# Side-chain replacements in a minibinder against a TY-Chap protein

The target was a bacterial TY-Chap central domain-containing protein.

Target sequence: MFEHEIQEETFHKVREYLNDLFEEPPYHDPETHHFYVRYGTTVLEISVEPYGPDEAIVSVMSYCVQDVELEEDLMVGLLELNHQISCGSFSLVGNDIFLSHALFGRSLEARDLLRSITSVASLADDYDDRIVARFGGQTALEKIQDTGGRRRRQAVGETVADE

Starting binder sequence: MELSENLTLPKARRLMGIFLAEFGPPNEIGNVAIEQFDQWANGEISEGEMYANIAKDVATDDPQLQKDFAEFDEGLREFVEYLKSML

The predicted pose of the binder on its target:
């Protein structure tokens, strides 16, 4: 249930934009109201949250790296990268690294959402393997691909990598 | 399902969303699957009930959708085993 009208309007606007931007409608969690969209080789979680009484925040997020070894060089490096990044920023929750970008809902247009999705997906793709190579962990997609998702999909749709 | 420090309900829901987006089933299948998954993750139904309910709700005479479901069901079962390994 939405807290106010602007959040609800923003949610429906985001849903409409995602339906227009992608061939298939996004997958929607009925409990959290998060959207999940595949863009290239990444999956993004998109949320619409209240921001005070008359605004909403649209968050575009990648679950970039799971279970990293949390070292000082990593943390400093992420902070330095954040200074250089135009759209989005890295964050930590425990040993997990997220990459996210937030937009205001009232002024949101489809082009803004697409630019955010493109930026977050591109950055996640650029840095996730590099982080894993130096600091351990694995991407959430890689873990799913190994056991239940992409591995099954690659076996069905893969055209070049035969056994 | 009894959740743990390694697999909280929010994490399980996030991973399911990622799985659905990565697998890319037709929306008829995906929407039913996430609804039933949520009931299983909350402990409202058994794993077997989750699979049976999905199969019942997406039952169809359309050969393409039948093929899509068969592939999805196999993938979902592997994904659920992955989640259970985290407990």
């Amino acid at each position: 249930m939405f807290e106010h009208e602007i959040q609800e309007e923003t949610f429906h606007k985001v849903r409409e934009y995602l339906n227009d931007l992608f061939e298939e409608p996004p997958y929607h969690d009925p409990e959290t109201h998060h959207f999940y969209v595949r863009y290239g080789t990444t999956v993004l979680e998109i949320s619409v949250e209240p921001y005070g009484p008359d605004e909403a925040i649209v968050s575009v997020m990648s679950y970039c790296v799971q279970d990293v070894e949390l070292e000082e060089d990593l943390m400093v490096g992420l902070l330095e990268l954040n200074h250089q990044i135009s759209c989005g920023s890295f964050s930590l929750v425990g040993n997990d690294i997220f990459l996210s970008h937030a937009l205001f809902g009232r002024s949101l247009e489809a082009r803004d959402l697409l630019r955010s999705i493109t930026s977050v997906a591109s950055l996640a793709d650029d840095y996730d393997d590099r982080i894993v190579a130096r600091f351990g962990g694995q991407t959430a997609l890689e873990k799913i691909q190994d056991t239940g998702g992409r591995r099954r999909r690659q076996a069905v749709g893969e055209t070049v990598a035969d056994e | 399902m009894e959740l743990s420090e390694n697999l909280t309900l929010p994490k399980a829901r996030r991973l399911m969303g990622i799985f659905l987006a990565e697998f890319g089933p037709p929306n008829e299948i995906g929407n039913v699957a996430i609804e039933q998954f949520d009931q299983w993750a909350n402990g409202e139904i058994s794993e077997g009930e989750m699979y049976a309910n999905i199969a019942k709700d997406v039952a169809t005479d359309d050969p393409q959708l039948q093929k899509d479901f068969a592939e999805f069901d196999e993938g979902l079962r592997e994904f659920v085993e992955y989640l259970k390994s985290m407990l």

All structures and changes in binding were predicted computationally, and none was measured in the laboratory.

## Helix 1 and the surface of helix 4

The first round tested A21I+F23D in binder helix 1, where A21 rested against target Y36 and V43, and F23 grazed target R152. Judged against the starting design, the variant's predicted hold on the target was looser. I21 additionally reached target Y27 and D23 made a backbone hydrogen bond with target R150, but binder E22 lost its backbone hydrogen bond with target R38. The branched isoleucine may have crowded its site, although the two replacements were not tested separately. The starting design remained the incumbent, the best design so far.

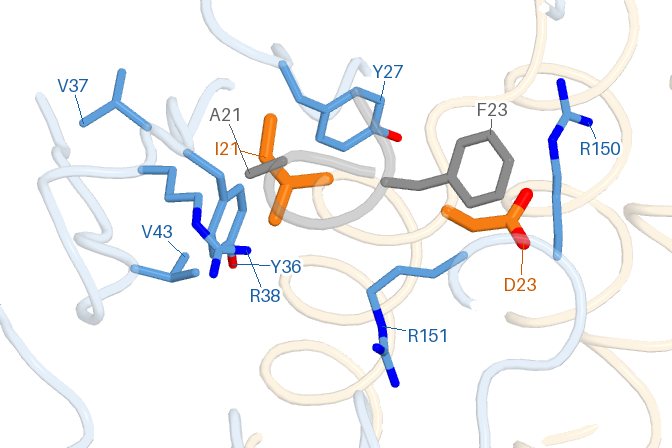
A21I+F23D near target Y27, Y36, V43 and R150, with old side chains in gray, new ones in orange and target residues in blue. Only one of the repeated predictions is pictured each time, with dashes for its possible hydrogen bonds; only those that persist from model to model count as bonds in the text.

E74A removed a glutamate from helix 4 that had no lasting contact with the target. It left the modelled hold as it was. The alanine found no partner either, which probably explained the indifference, and it was not kept.

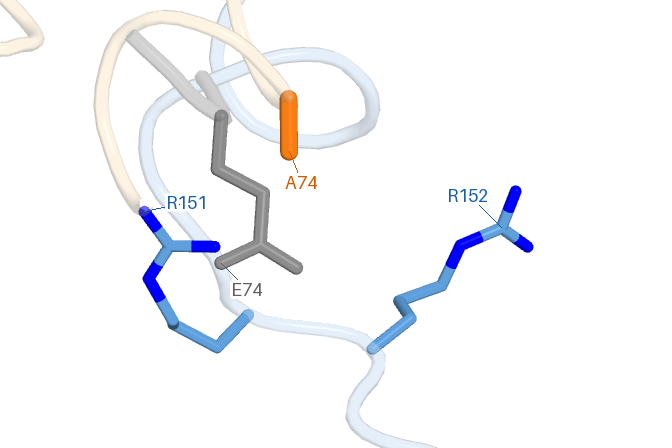
E74A, shown with target R151 and R152.

E71I replaced another helix 4 glutamate that lacked a stable partner. The variant's computed grip was no tighter or looser than before. I71 lay against target V156, and binder R13 gained a salt bridge with target D29, but these additions brought no evident benefit and the incumbent stood.

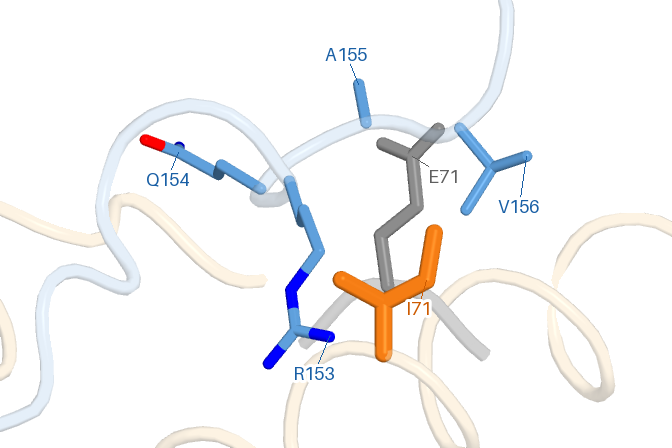
E71I beside target residues R153 to V156.

## Helix 2 and the far end of helix 4

N27H altered a residue in binder helix 2 that leaned on target P25. Compared with the incumbent, the variant's predicted hold was far firmer. H27 kept that contact, hydrogen-bonded to the backbone of target P25 and also met target Y27. Histidine combines a flat ring with nitrogens capable of hydrogen bonding, and so plausibly suited a site offering both ring surfaces and accessible backbone. The variant became the incumbent.

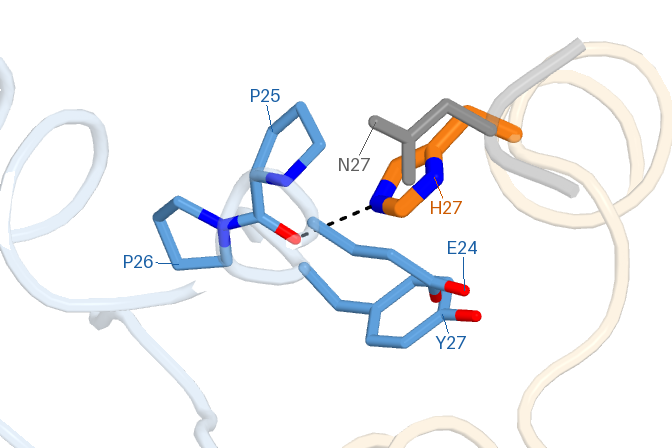
Binder N27H with target E24, P25, P26 and Y27.

Y82R replaced a helix 4 tyrosine that hydrogen-bonded to target Q66 and lay against target K143, I144 and T147. It left the expected hold essentially unchanged and was not retained. R82 touched target D146 and T147, while binder M86 took up contact with target K143, so the new packing may have offset what was lost.

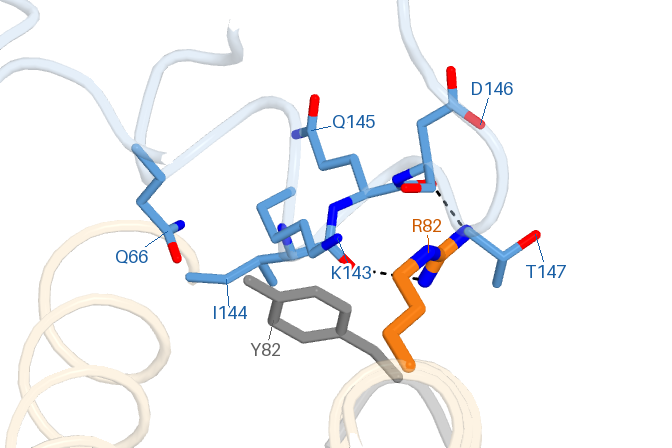
Y82R with target Q66 and K143 to T147.

D38N+N42K changed two neighbouring positions on helix 2. D38 touched target E31 and sat close to the negative charges of both that residue and target D29, whereas N42 only brushed E31. The variant's predicted grip was tighter than before. N38 hydrogen-bonded to target D29, and K42 formed a salt bridge with target E31. Removing a repelling charge and adding an attracting one probably suited this acidic patch, although the round could not divide the credit. Both replacements were carried forward.

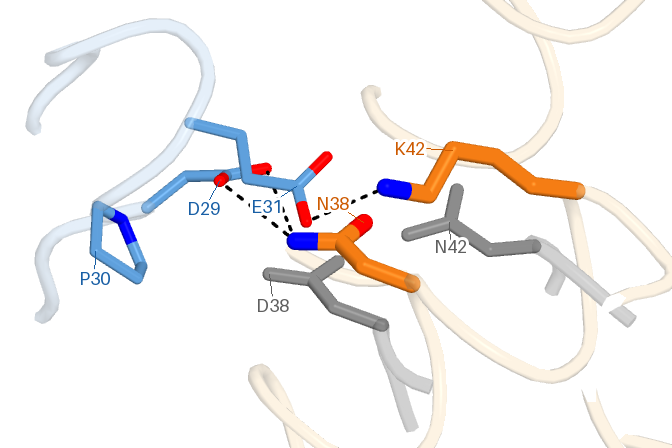
D38N+N42K with target D29, P30 and E31.

## Helix 1 against the target's strands

I18L exchanged one isomer for another at a position nestled against target V43, Y63 and I144. Relative to the incumbent, the modelled hold was neither firmer nor looser. L18 met the same residues, suggesting that this hydrophobic patch accepted either branching pattern. Isoleucine stayed.

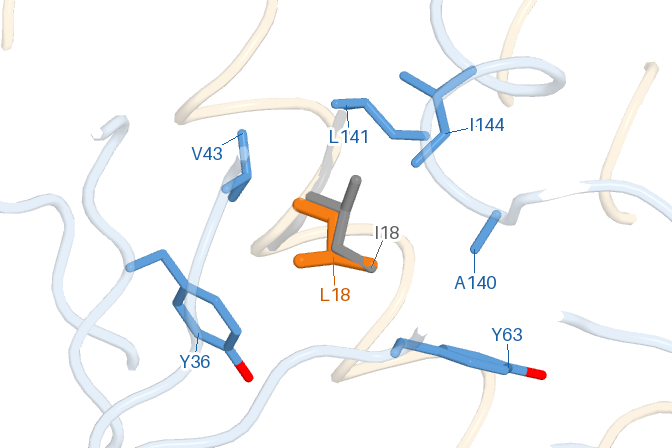
I18L among target Y36, V43, Y63 and I144.

G17Y+F23E replaced two lightly engaged residues, G17 just reaching target Y36 and F23 skimming target G148 and R151. The pair left the predicted hold looser than the incumbent's and was dropped. Y17 lay against target Y27, D29 and Y36, while E23 made only glancing contacts. Elsewhere, binder R14 lost contact with target M61, and binder I34 and N38 lost their packing and hydrogen bond, respectively, with target D29. The tyrosine may have wedged the surfaces apart, though a cost from E23 could not be excluded.

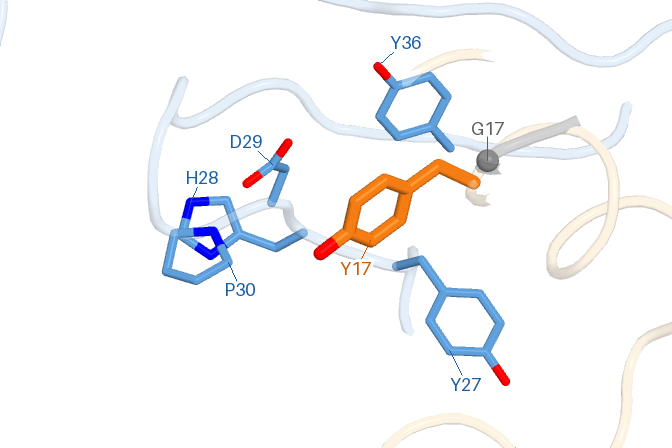
G17Y with target Y27, D29 and Y36.

## The target segment from P25 to T32

H27L replaced the binder histidine that hydrogen-bonded to the backbone of target P25 and rested on target P25 and Y27. The variant's computed grip was looser than before. Leucine preserved the packing partners but could not supply the hydrogen bond. Together with the asparagine comparison, this suggested that the site rewarded packing and polar bonding in one side chain. H27 was retained.

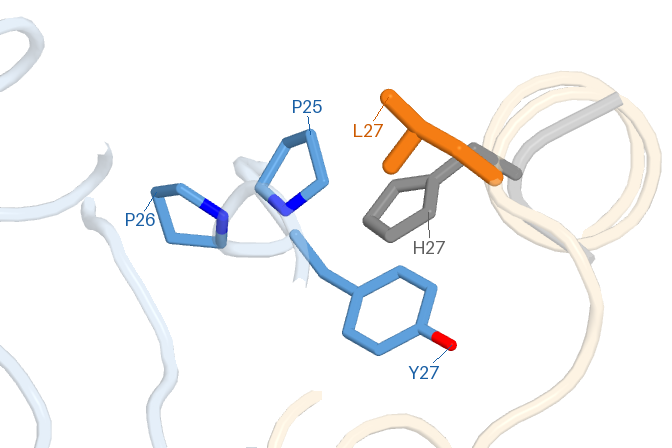
Binder H27L with target P25, P26 and Y27.

K42Y removed the lysine that formed a salt bridge with target E31. Judged against the incumbent, the predicted hold was looser. Y42 touched the same glutamate and hydrogen-bonded to it, but a neutral hydroxyl was apparently a poor substitute for a positive charge. The lysine stayed.

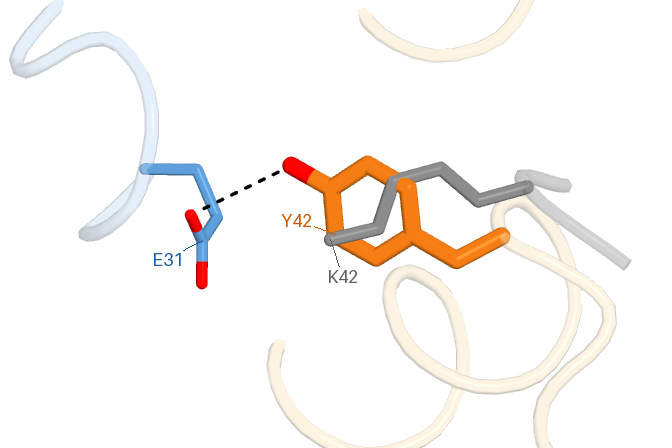
K42Y beside target E31.

R13I+E71Y combined replacements in helices 1 and 4. R13 formed a salt bridge with target E31 and touched target T32, while E71 had no regular partner. The pair left the modelled hold as it was and was not adopted. I13 lay against target E31, as did binder K42, and Y71 met target R152. The arginine's salt bridge thus seemed dispensable, perhaps because K42 already paired with that glutamate, although compensation by Y71 remained possible.

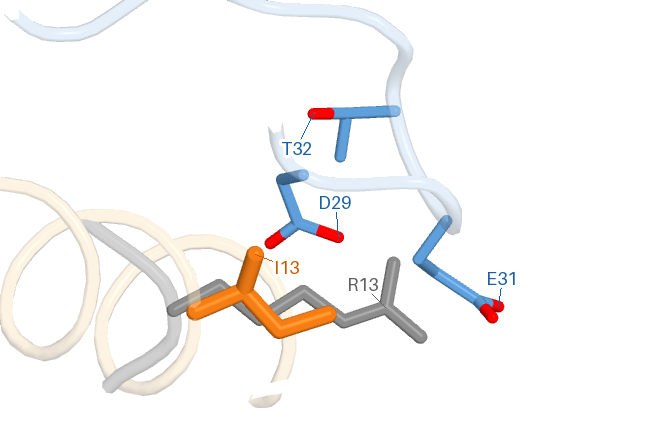
R13I with target D29, E31 and T32.

## The ends of helix 4 and the edge of helix 1

Q64R+E71A altered two helix 4 residues, neither in sustained contact with the target. The variant's expected grip was no tighter or looser than before. Neither new side chain engaged the target, consistent with both lying outside the interface, and the incumbent was unchanged.

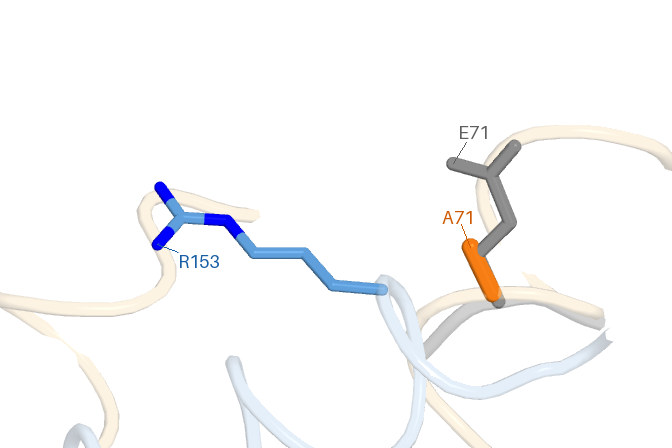
E71A, shown with target R153.

R13Q replaced the helix 1 arginine that paired with target E31 and rested on target T32. Set against the incumbent, the variant's predicted hold was firmer. Q13 hydrogen-bonded to target E31 and kept the contact with T32, while binder K42 added packing against E31. With the lysine supplying the charge, a neutral amide may have shared the glutamate more comfortably than a second cation, while offering a hydrogen bond that isoleucine could not. R13Q joined the incumbent.

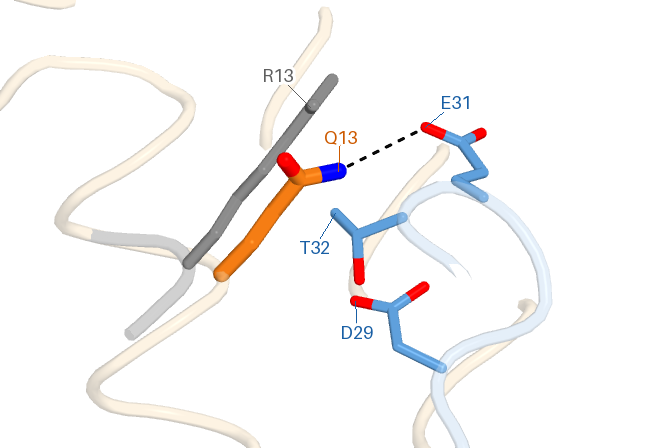
R13Q with target D29, E31 and T32.

L87A shortened the binder's C-terminal residue, which had no persistent contact with the target. It left the computed hold where it had been. The alanine likewise stayed clear of the target, the likely reason for the lack of effect, and was not kept.

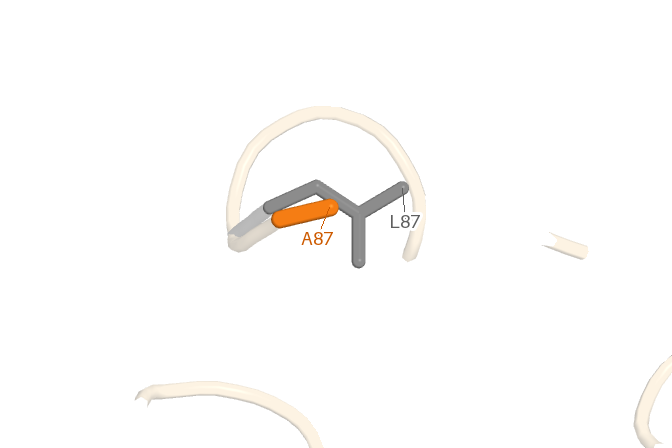
L87A, with no target residue near enough to be drawn.

## Helix 1, its adjoining loop and the target's helix

G24W placed a bulky ring in the loop after binder helix 1, where glycine had only grazed target Y27. The variant's predicted grip was looser than before. W24 lay against target E24 and Y27 and hydrogen-bonded to E24, so the contacts did not explain the loss. The loop may have needed a backbone conformation that glycine adopts more easily, and G24 was retained.

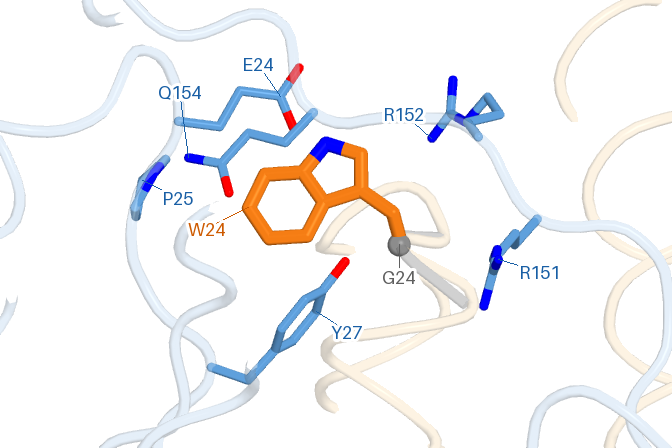
Binder G24W with target E24, P25, Y27 and R151.

G17A added a methyl group where helix 1 had scarcely touched target Y36. Compared with the incumbent, the modelled hold was far looser. A17 pressed on that tyrosine, but binder Q13, A21 and P25 lost their packing against target T32, Y36 and Y27, respectively. As with tyrosine at this position, a side chain seemed to prevent the helix from seating closely, although size alone could not explain why alanine cost so much. Glycine stayed.

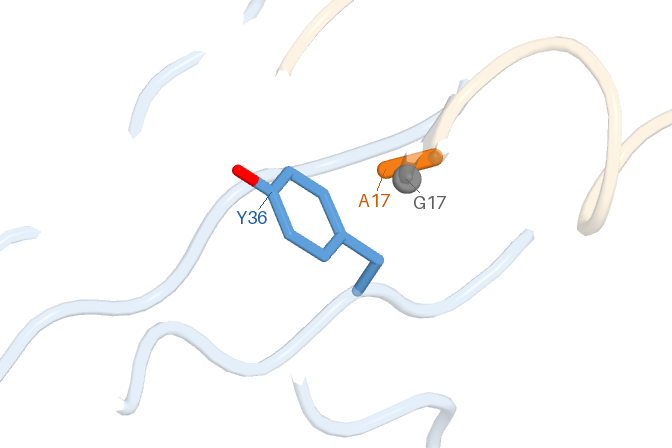
G17A beside target Y36.

F23L+Y82Q removed two aromatic rings, F23 having touched target G149, and Y82 having hydrogen-bonded to target Q66 and leaned on target K143. The pair left the predicted hold about as it was and was not carried forward. L23 had no stable contact, whereas Q82 lay along the target's helix and hydrogen-bonded to T147 and the backbone of K143. These bonds may have balanced the lost contacts.

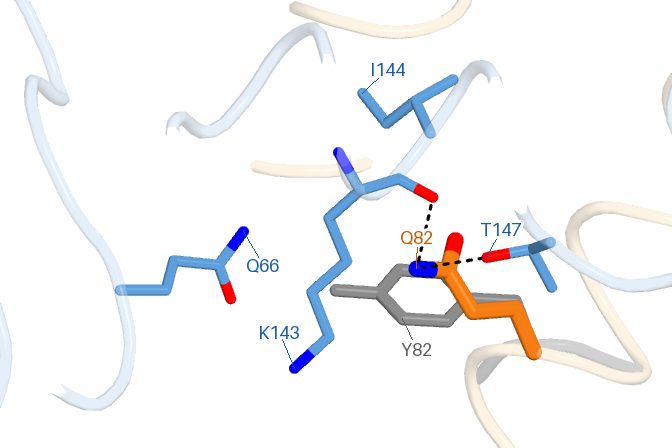
Y82Q with target Q66, K143, I144 and T147.

## What the predictions favored

The best design overall carried R13Q+N27H+D38N+N42K. It was predicted to hold the target far more firmly than the starting design, and its interface was modelled with confidence.

Final binder sequence: MELSENLTLPKAQRLMGIFLAEFGPPHEIGNVAIEQFNQWAKGEISEGEMYANIAKDVATDDPQLQKDFAEFDEGLREFVEYLKSML

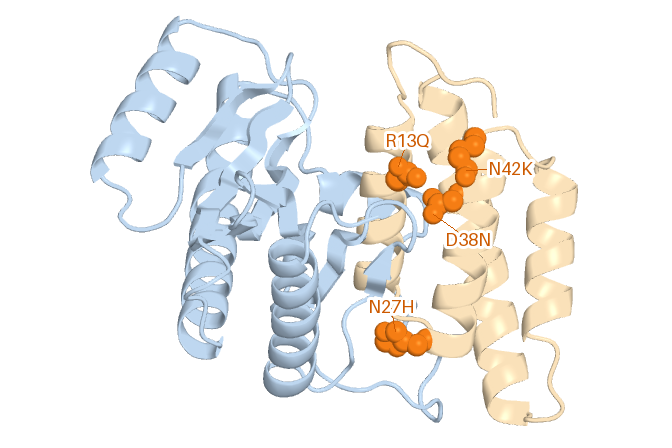
The whole final complex, with the target in pale blue, the binder in pale orange and the side chains that differ from the start as orange spheres.

In the final model, binder helix 1 carried the centre of the interface. Its nonpolar L15, I18, F19, L20 and A21 covered target Y27, Y36, V43, Y63 and I144, and leucine had served about as well as isoleucine at position 18. Around them, binder K11, R14 and E22 formed salt bridges with target D96, E45 and R38, respectively, though no round tested these pairs.

Beside this core, the predictions favored a ring able to hydrogen-bond at binder position 27, where histidine reached the backbone of target P25 and P26. Opposite the acidic target D29 and E31, they favored neutral amides at positions 13 and 38 together with a positive charge at 42. Helix 4 tolerated varied side chains without predicted gain.

The predictions argued against replacing binder G24 and, above all, G17. Less certainly, because the evidence came from paired replacements, they disfavored extra bulk at position 21 and acidic residues at 23 or 38. Overall, they favored a closely seated helix 1, small residues where it approached target Y36, and complementary polar groups along its edge.